A binder for this site on the translationally-controlled tumor protein homolog from Asterias has to satisfy two kinds of chemistry at once. Methionines and aromatic rings offer surface to bury, but they lie among lysines and acidic residues that need either water or a polar partner. The problem is to cover the first group without stranding the second.

The target sequence is: MIIFKDKNSGAEMFTDATKYTLVDDVVYEVEGKIITVKDDMSNVNIGANESQEEASEGLEEGMKRGVNVVIYSRLEELTDYAKYTVEQYMKYMKSYMKTLALPEDAEEKAALQKKISGYLNKALGKKWKNLEKFDQFYGEGAGNDPEKLPMVVLLNYREEDDTPYLVYFKHGLIEEKV

The starting design is a 70-residue minibinder: QRAALRRRLAEVRRRIASGGVSERELEELRREERVYRIADSHFRIIDEEFGPNAAGLDPDNIDFDSPPPQ

All structures and outcomes here are computational, with each verdict coming from a prediction model's assessment of the interface and not from an assay.

The binder's first helix rests on the target's Tyr81. Its second helix runs past the target's Ala82, Tyr138 and Lys91, and a long closing loop lies along the target helix that carries Met90, Lys94 and Met97. Each design modifies the best one so far, which we will call the baseline.

The first design changes alanine 4 to valine and leucine 5 to histidine, both in the first helix, and predicted binding is weaker. Both positions still touch the target's Tyr81, and the histidine adds a hydrogen bond to its backbone. A polar ring may be a poorer partner for the tyrosine than leucine, or the branched valine may suit the helix less well, but the two effects cannot be separated.

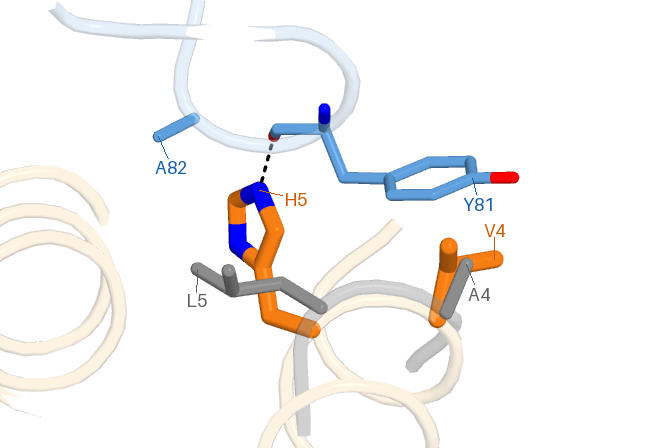
Leucine 5 to histidine and alanine 4 to valine beside Tyr81 and Ala82 of the target, with old side chains in gray, new ones in orange and target residues in blue. These views use one predicted model apiece and draw its polar contacts as dashes; only those that persist from model to model count as bonds in the text.

Changing glutamine 1 to tyrosine and glutamate 49 to aspartate gives a design that is inferior by the score. In the baseline, the binder's terminal Gln1 hydrogen bonds to the target's Gln88 and nearby backbone, while Glu49 in the second helix reaches the target's Ser95 and Lys98. Aspartate may be too short to do the same, though the variant cannot be placed reliably enough to check.

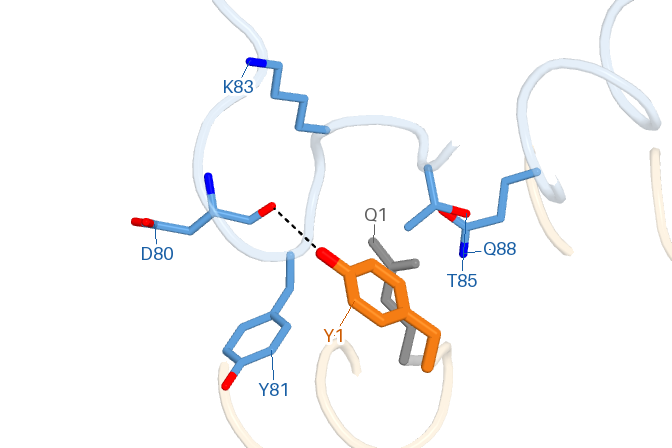
Glutamine 1 to tyrosine near the target's Tyr81, Lys83 and Gln88.

With leucine 5 to glutamine and aspartate 58 to arginine, predicted affinity decreases. The model finds no convincing arrangement for this complex, so only the old contacts offer clues. One change removes a hydrophobic partner of the target's Tyr81, and the other puts a positive charge where the binder's loop has a salt bridge to the target's Lys127. Either could be costly.

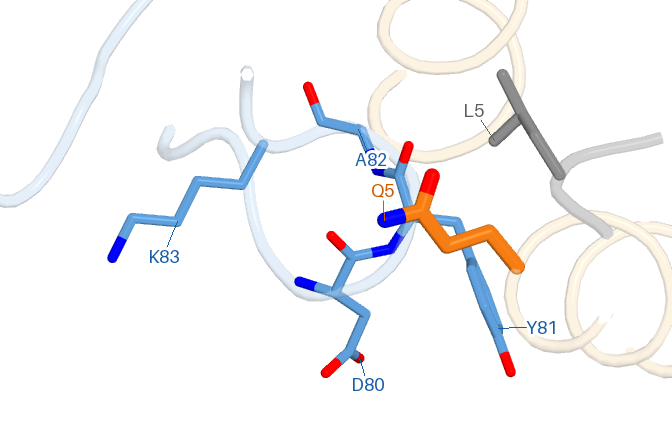
Leucine 5 to glutamine, overlaid on the baseline pose near the target's Tyr81 and Ala82.

Isoleucine 38 to leucine, in the second helix, leaves predicted binding about the same. Both isomers lie against the target's Tyr138, Ala142 and Gly143, which suggests that this patch cares little about where the side chain branches.

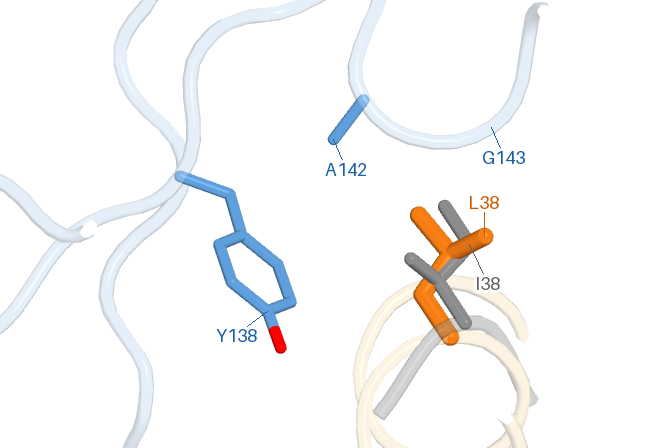
Isoleucine 38 to leucine against the target's Tyr138, Ala142 and Gly143.

Back in the first helix, alanine 4 to serine is level with the baseline by the score. Serine keeps the contact with the target's Tyr81, so there seems to be room for a small hydroxyl but no reward for it. The starting design remains the baseline.

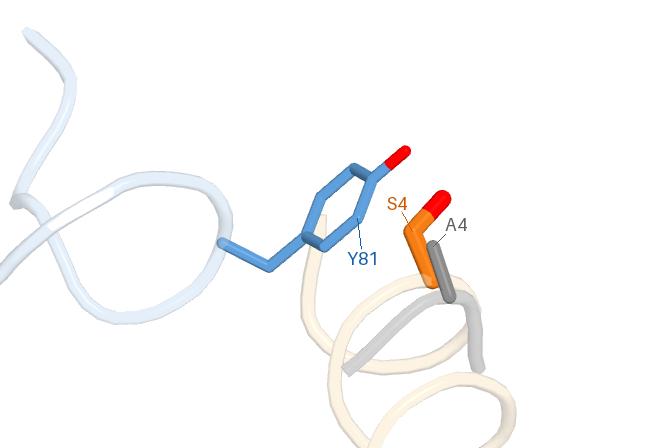
Alanine 4 to serine next to the target's Tyr81.

The next design combines isoleucine 45 to arginine with alanine 54 to serine, and it is expected to be a stronger binder. In the second helix, Ile45 rests on the target's Glu147 and Leu149, whereas arginine only grazes Pro146 and Leu149. In the binder's loop, Ala54 brushes the target's Lys91, and serine lightly touches Glu87 as well. A positive charge and a hydroxyl could each suit a nearby glutamate, but such faint contacts do not explain the gain or show which change supplies it. Both pass into the new baseline.

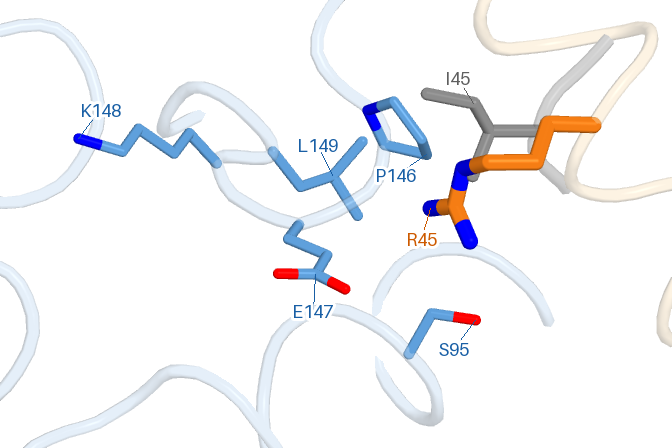
Isoleucine 45 to arginine near the target's Pro146, Glu147 and Leu149.

Predicted affinity holds steady on changing arginine 24 to alanine, early in the second helix. A salt bridge to the target's Asp39 disappears, and alanine makes no lasting contact in its place. Charge pairs at the edge of an interface often contribute little because water serves both partners nearly as well, and that may apply here.

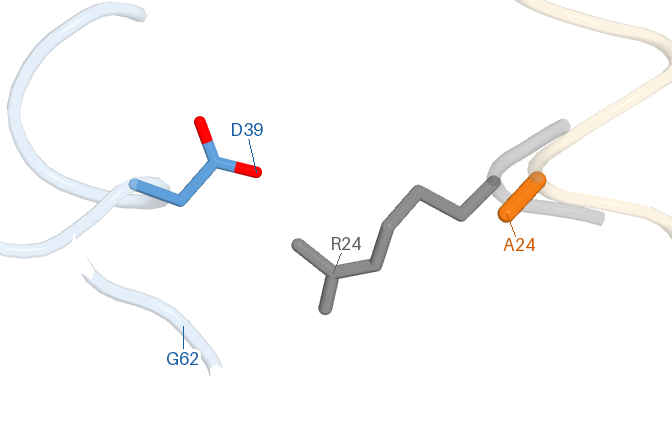
Arginine 24 to alanine with the target's Asp39 and Gly62.

Histidine 42 to isoleucine makes no appreciable difference to predicted binding. From the second helix, histidine touches the target's Leu149 and Pro150, while isoleucine touches Tyr138 and Pro150. This looks like an even trade of packing partners, and the baseline keeps its histidine.

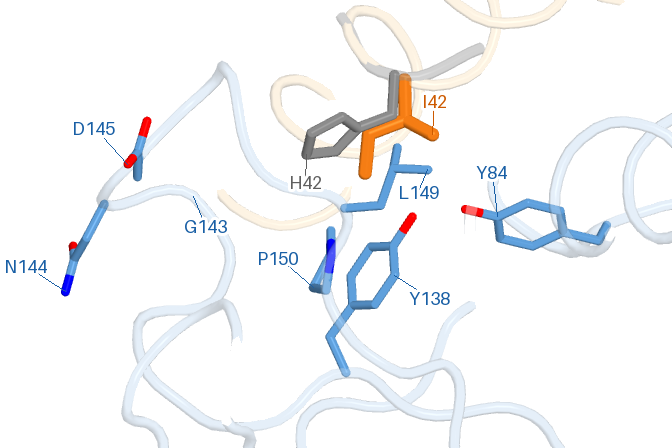
Histidine 42 to isoleucine among the target's Tyr138, Leu149 and Pro150.

A design carrying aspartate 47 to threonine and phenylalanine 64 to leucine is expected to be a much weaker binder. Threonine gives up a salt bridge from the second helix to the target's Lys91. In the binder's loop, Phe64 fits among the target's Met93, Lys94, Met97, Gln113 and Ser117, but leucine reaches only Lys94 and Met97. The binder's Asp60 and Ile62 lose packing too. An underfilled pocket may loosen the whole loop, although the missing salt bridge could share the blame.

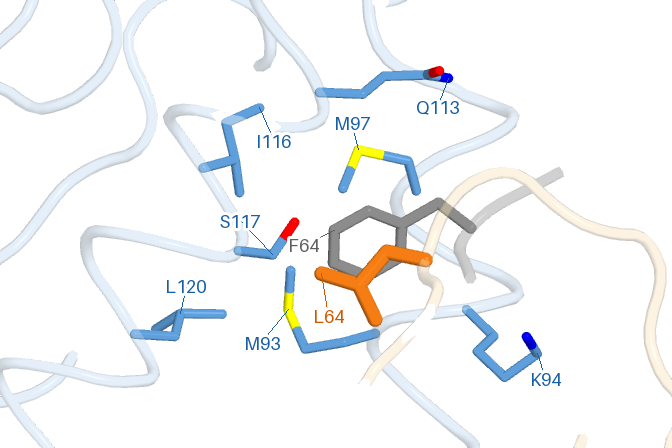
Phenylalanine 64 to leucine among the target's Met93, Lys94, Met97, Gln113 and Ser117.

At the binder's N-terminus, glutamine 1 to serine increases predicted affinity. Glutamine's hydrogen bond to the target's Gln88 is lost, and serine finds no consistent partner. Elsewhere, the binder's Arg8 settles against the target's Tyr81, and its His42 against the target's Pro146. A small first residue may let the helices seat better, though the local contacts offer no direct explanation. Serine joins the baseline.

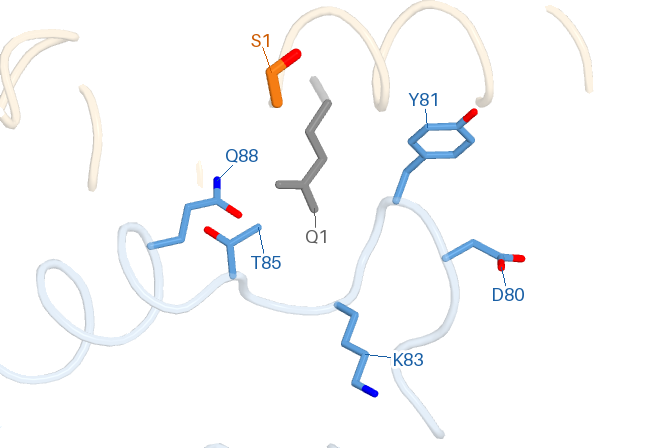
Glutamine 1 to serine near the target's Tyr81, Lys83 and Gln88.

Alanine 55 to serine leaves predicted binding essentially unchanged. Neither side chain engages the target steadily from this loop position, so the added hydroxyl probably just meets water.

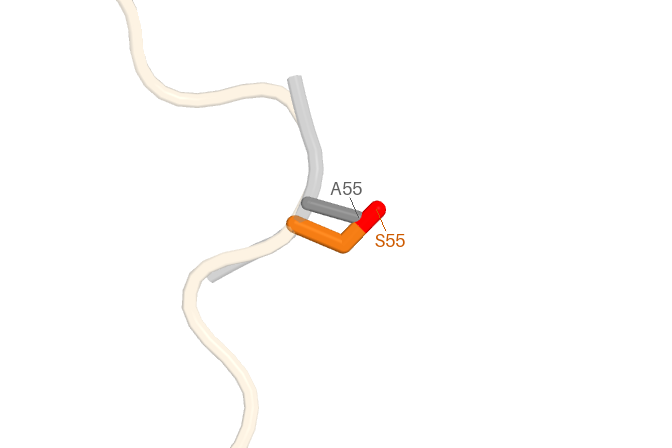
Alanine 55 to serine, with no target residue close enough to be drawn.

Changing isoleucine 38 to methionine produces a tie by the score. The longer side chain keeps the contacts with the target's Tyr138, Ala142 and Gly143 and extends to Glu76. Three hydrophobic residues have now performed alike here, so neither exact shape nor extra reach seems to matter much.

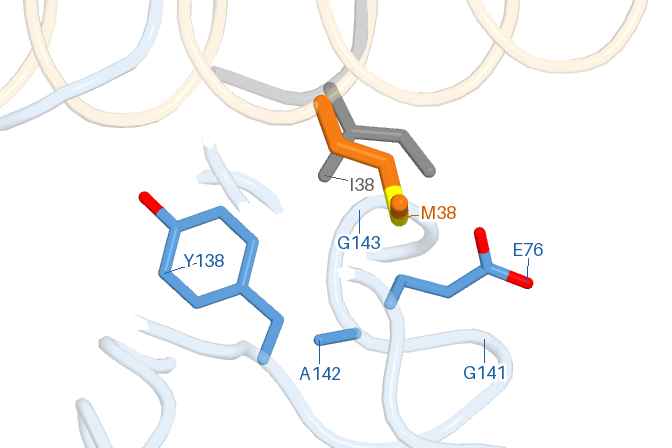
Isoleucine 38 to methionine beside the target's Glu76, Tyr138, Ala142 and Gly143.

When glutamate 49 to arginine is paired with phenylalanine 64 to threonine, predicted affinity decreases sharply. No trustworthy pose emerges, so any explanation rests on the baseline. Arginine would bring a positive charge toward the target's Lys98, which is glutamate's salt bridge partner, and the small, polar threonine could hardly replace a ring lying against the target's Met93 and Met97. This design cannot tell us which matters more.

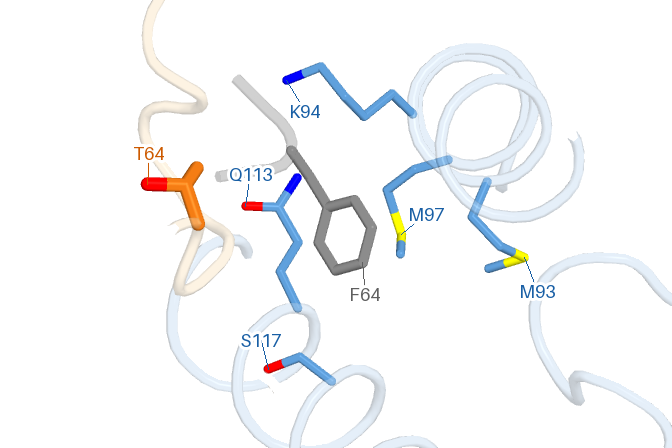
Phenylalanine 64 to threonine, overlaid on the baseline pose among the target's Met93, Met97 and Ser117.

Arginine 31 to leucine, in the second helix, is expected to bind about as well as the baseline. Arginine only skims the target's Glu76, while leucine rests against it. A hydrocarbon probably gains little from covering a charged residue, and the change is not kept.

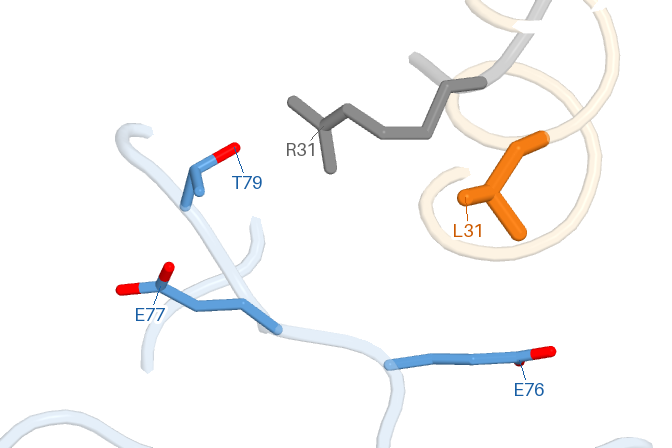
Arginine 31 to leucine near the target's Glu76, Glu77 and Thr79.

Phenylalanine 50 to aspartate, at the end of the second helix, makes predicted binding weaker. The ring lies against the target's Lys91 and Lys94, while aspartate still touches Lys91 and forms a salt bridge with Lys94. The binder's Asp47 also pairs with that same Lys91, but its Glu49 loses the target's Lys98 and its loop sheds some packing. Lysine has a long hydrocarbon stem beneath its charge, and covering these stems appears to be worth more here than pairing with the tips.

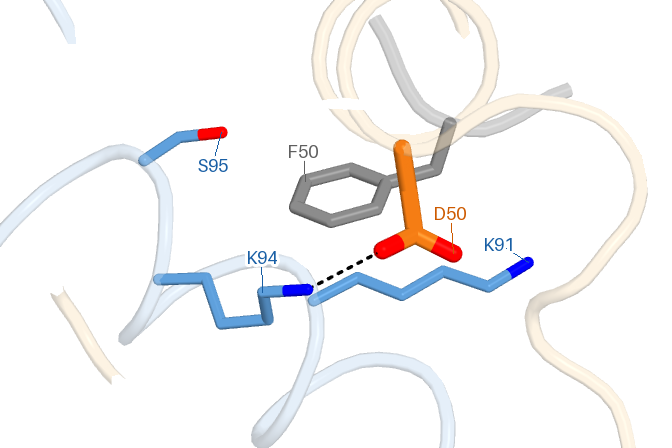
Phenylalanine 50 to aspartate beside the target's Lys91, Lys94 and Ser95.

With tyrosine 36 to phenylalanine, predicted affinity stays about where it is. Either ring reaches from the second helix to the target's Ala82, suggesting that the hydroxyl is dispensable. The baseline retains tyrosine.

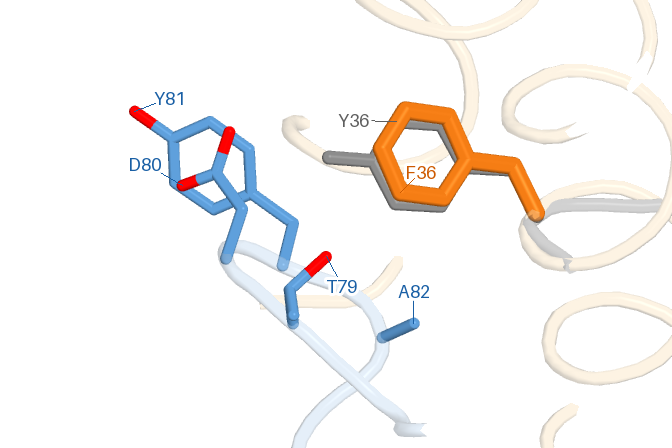
Tyrosine 36 to phenylalanine near the target's Asp80, Tyr81 and Ala82.

Phenylalanine 64 to tryptophan is superior by the score. The larger ring preserves the loop's packing against the target's Met93, Lys94, Met97 and Gln113, and the contact with Ser117 becomes a hydrogen bond. Nearby, the binder's Ile62 gains a contact with the target's Trp128. Tryptophan offers a broad aromatic face together with an NH donor, a plausible match for a greasy pocket with a serine in its wall. The change is kept.

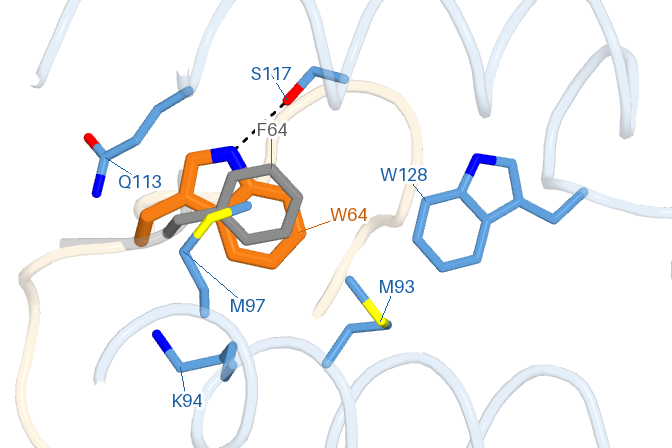
Phenylalanine 64 to tryptophan among the target's Met93, Met97, Ser117 and Trp128.

That design is the best overall, and its predicted binding is far stronger than that of the start. It carries glutamine 1 to serine, isoleucine 45 to arginine, alanine 54 to serine and phenylalanine 64 to tryptophan.

Its sequence is: SRAALRRRLAEVRRRIASGGVSERELEELRREERVYRIADSHFRRIDEEFGPNSAGLDPDNIDWDSPPPQ

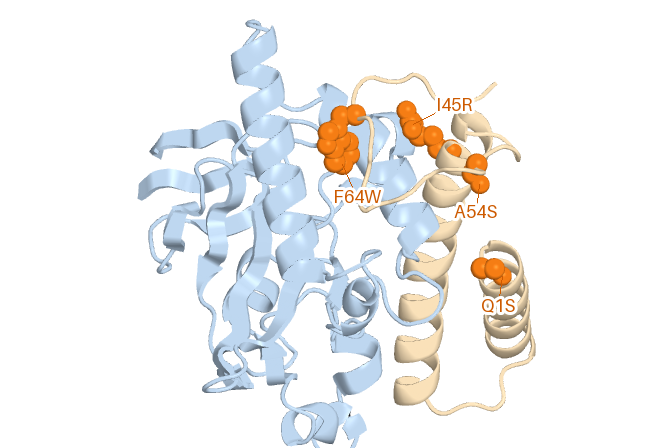
The whole final complex, with the target in pale blue, the binder in pale orange and the side chains that differ from the start as orange spheres.

The predictions favor a binder with aromatic side chains at two places: position 50, across the target's Lys91 and Lys94, and position 64, where tryptophan can both pack against methionines and hydrogen bond to the target's Ser117. In the confidently modelled final complex, the binder's Phe43, Ile46, Leu57 and Pro59 add further packing, though none is tested by a change. Polar partners surround this core, with the binder's Arg45 now forming a salt bridge to the target's Glu147 and its Ser54 a hydrogen bond to the target's Glu87. Those two changes are favored as a pair, and serine is favored over glutamine at position 1. Binder positions 24, 31, 36, 38, 42 and 55 tolerate the replacements tried, as position 4 does serine.

The predictions argue against trading the ring at position 50 for an acid, even one that makes a salt bridge. On the less certain evidence of paired changes, they also favor keeping leucine at position 5, avoiding smaller residues at position 64, and leaving the binder's Asp47, Glu49 and Asp58 in place near the target's lysines.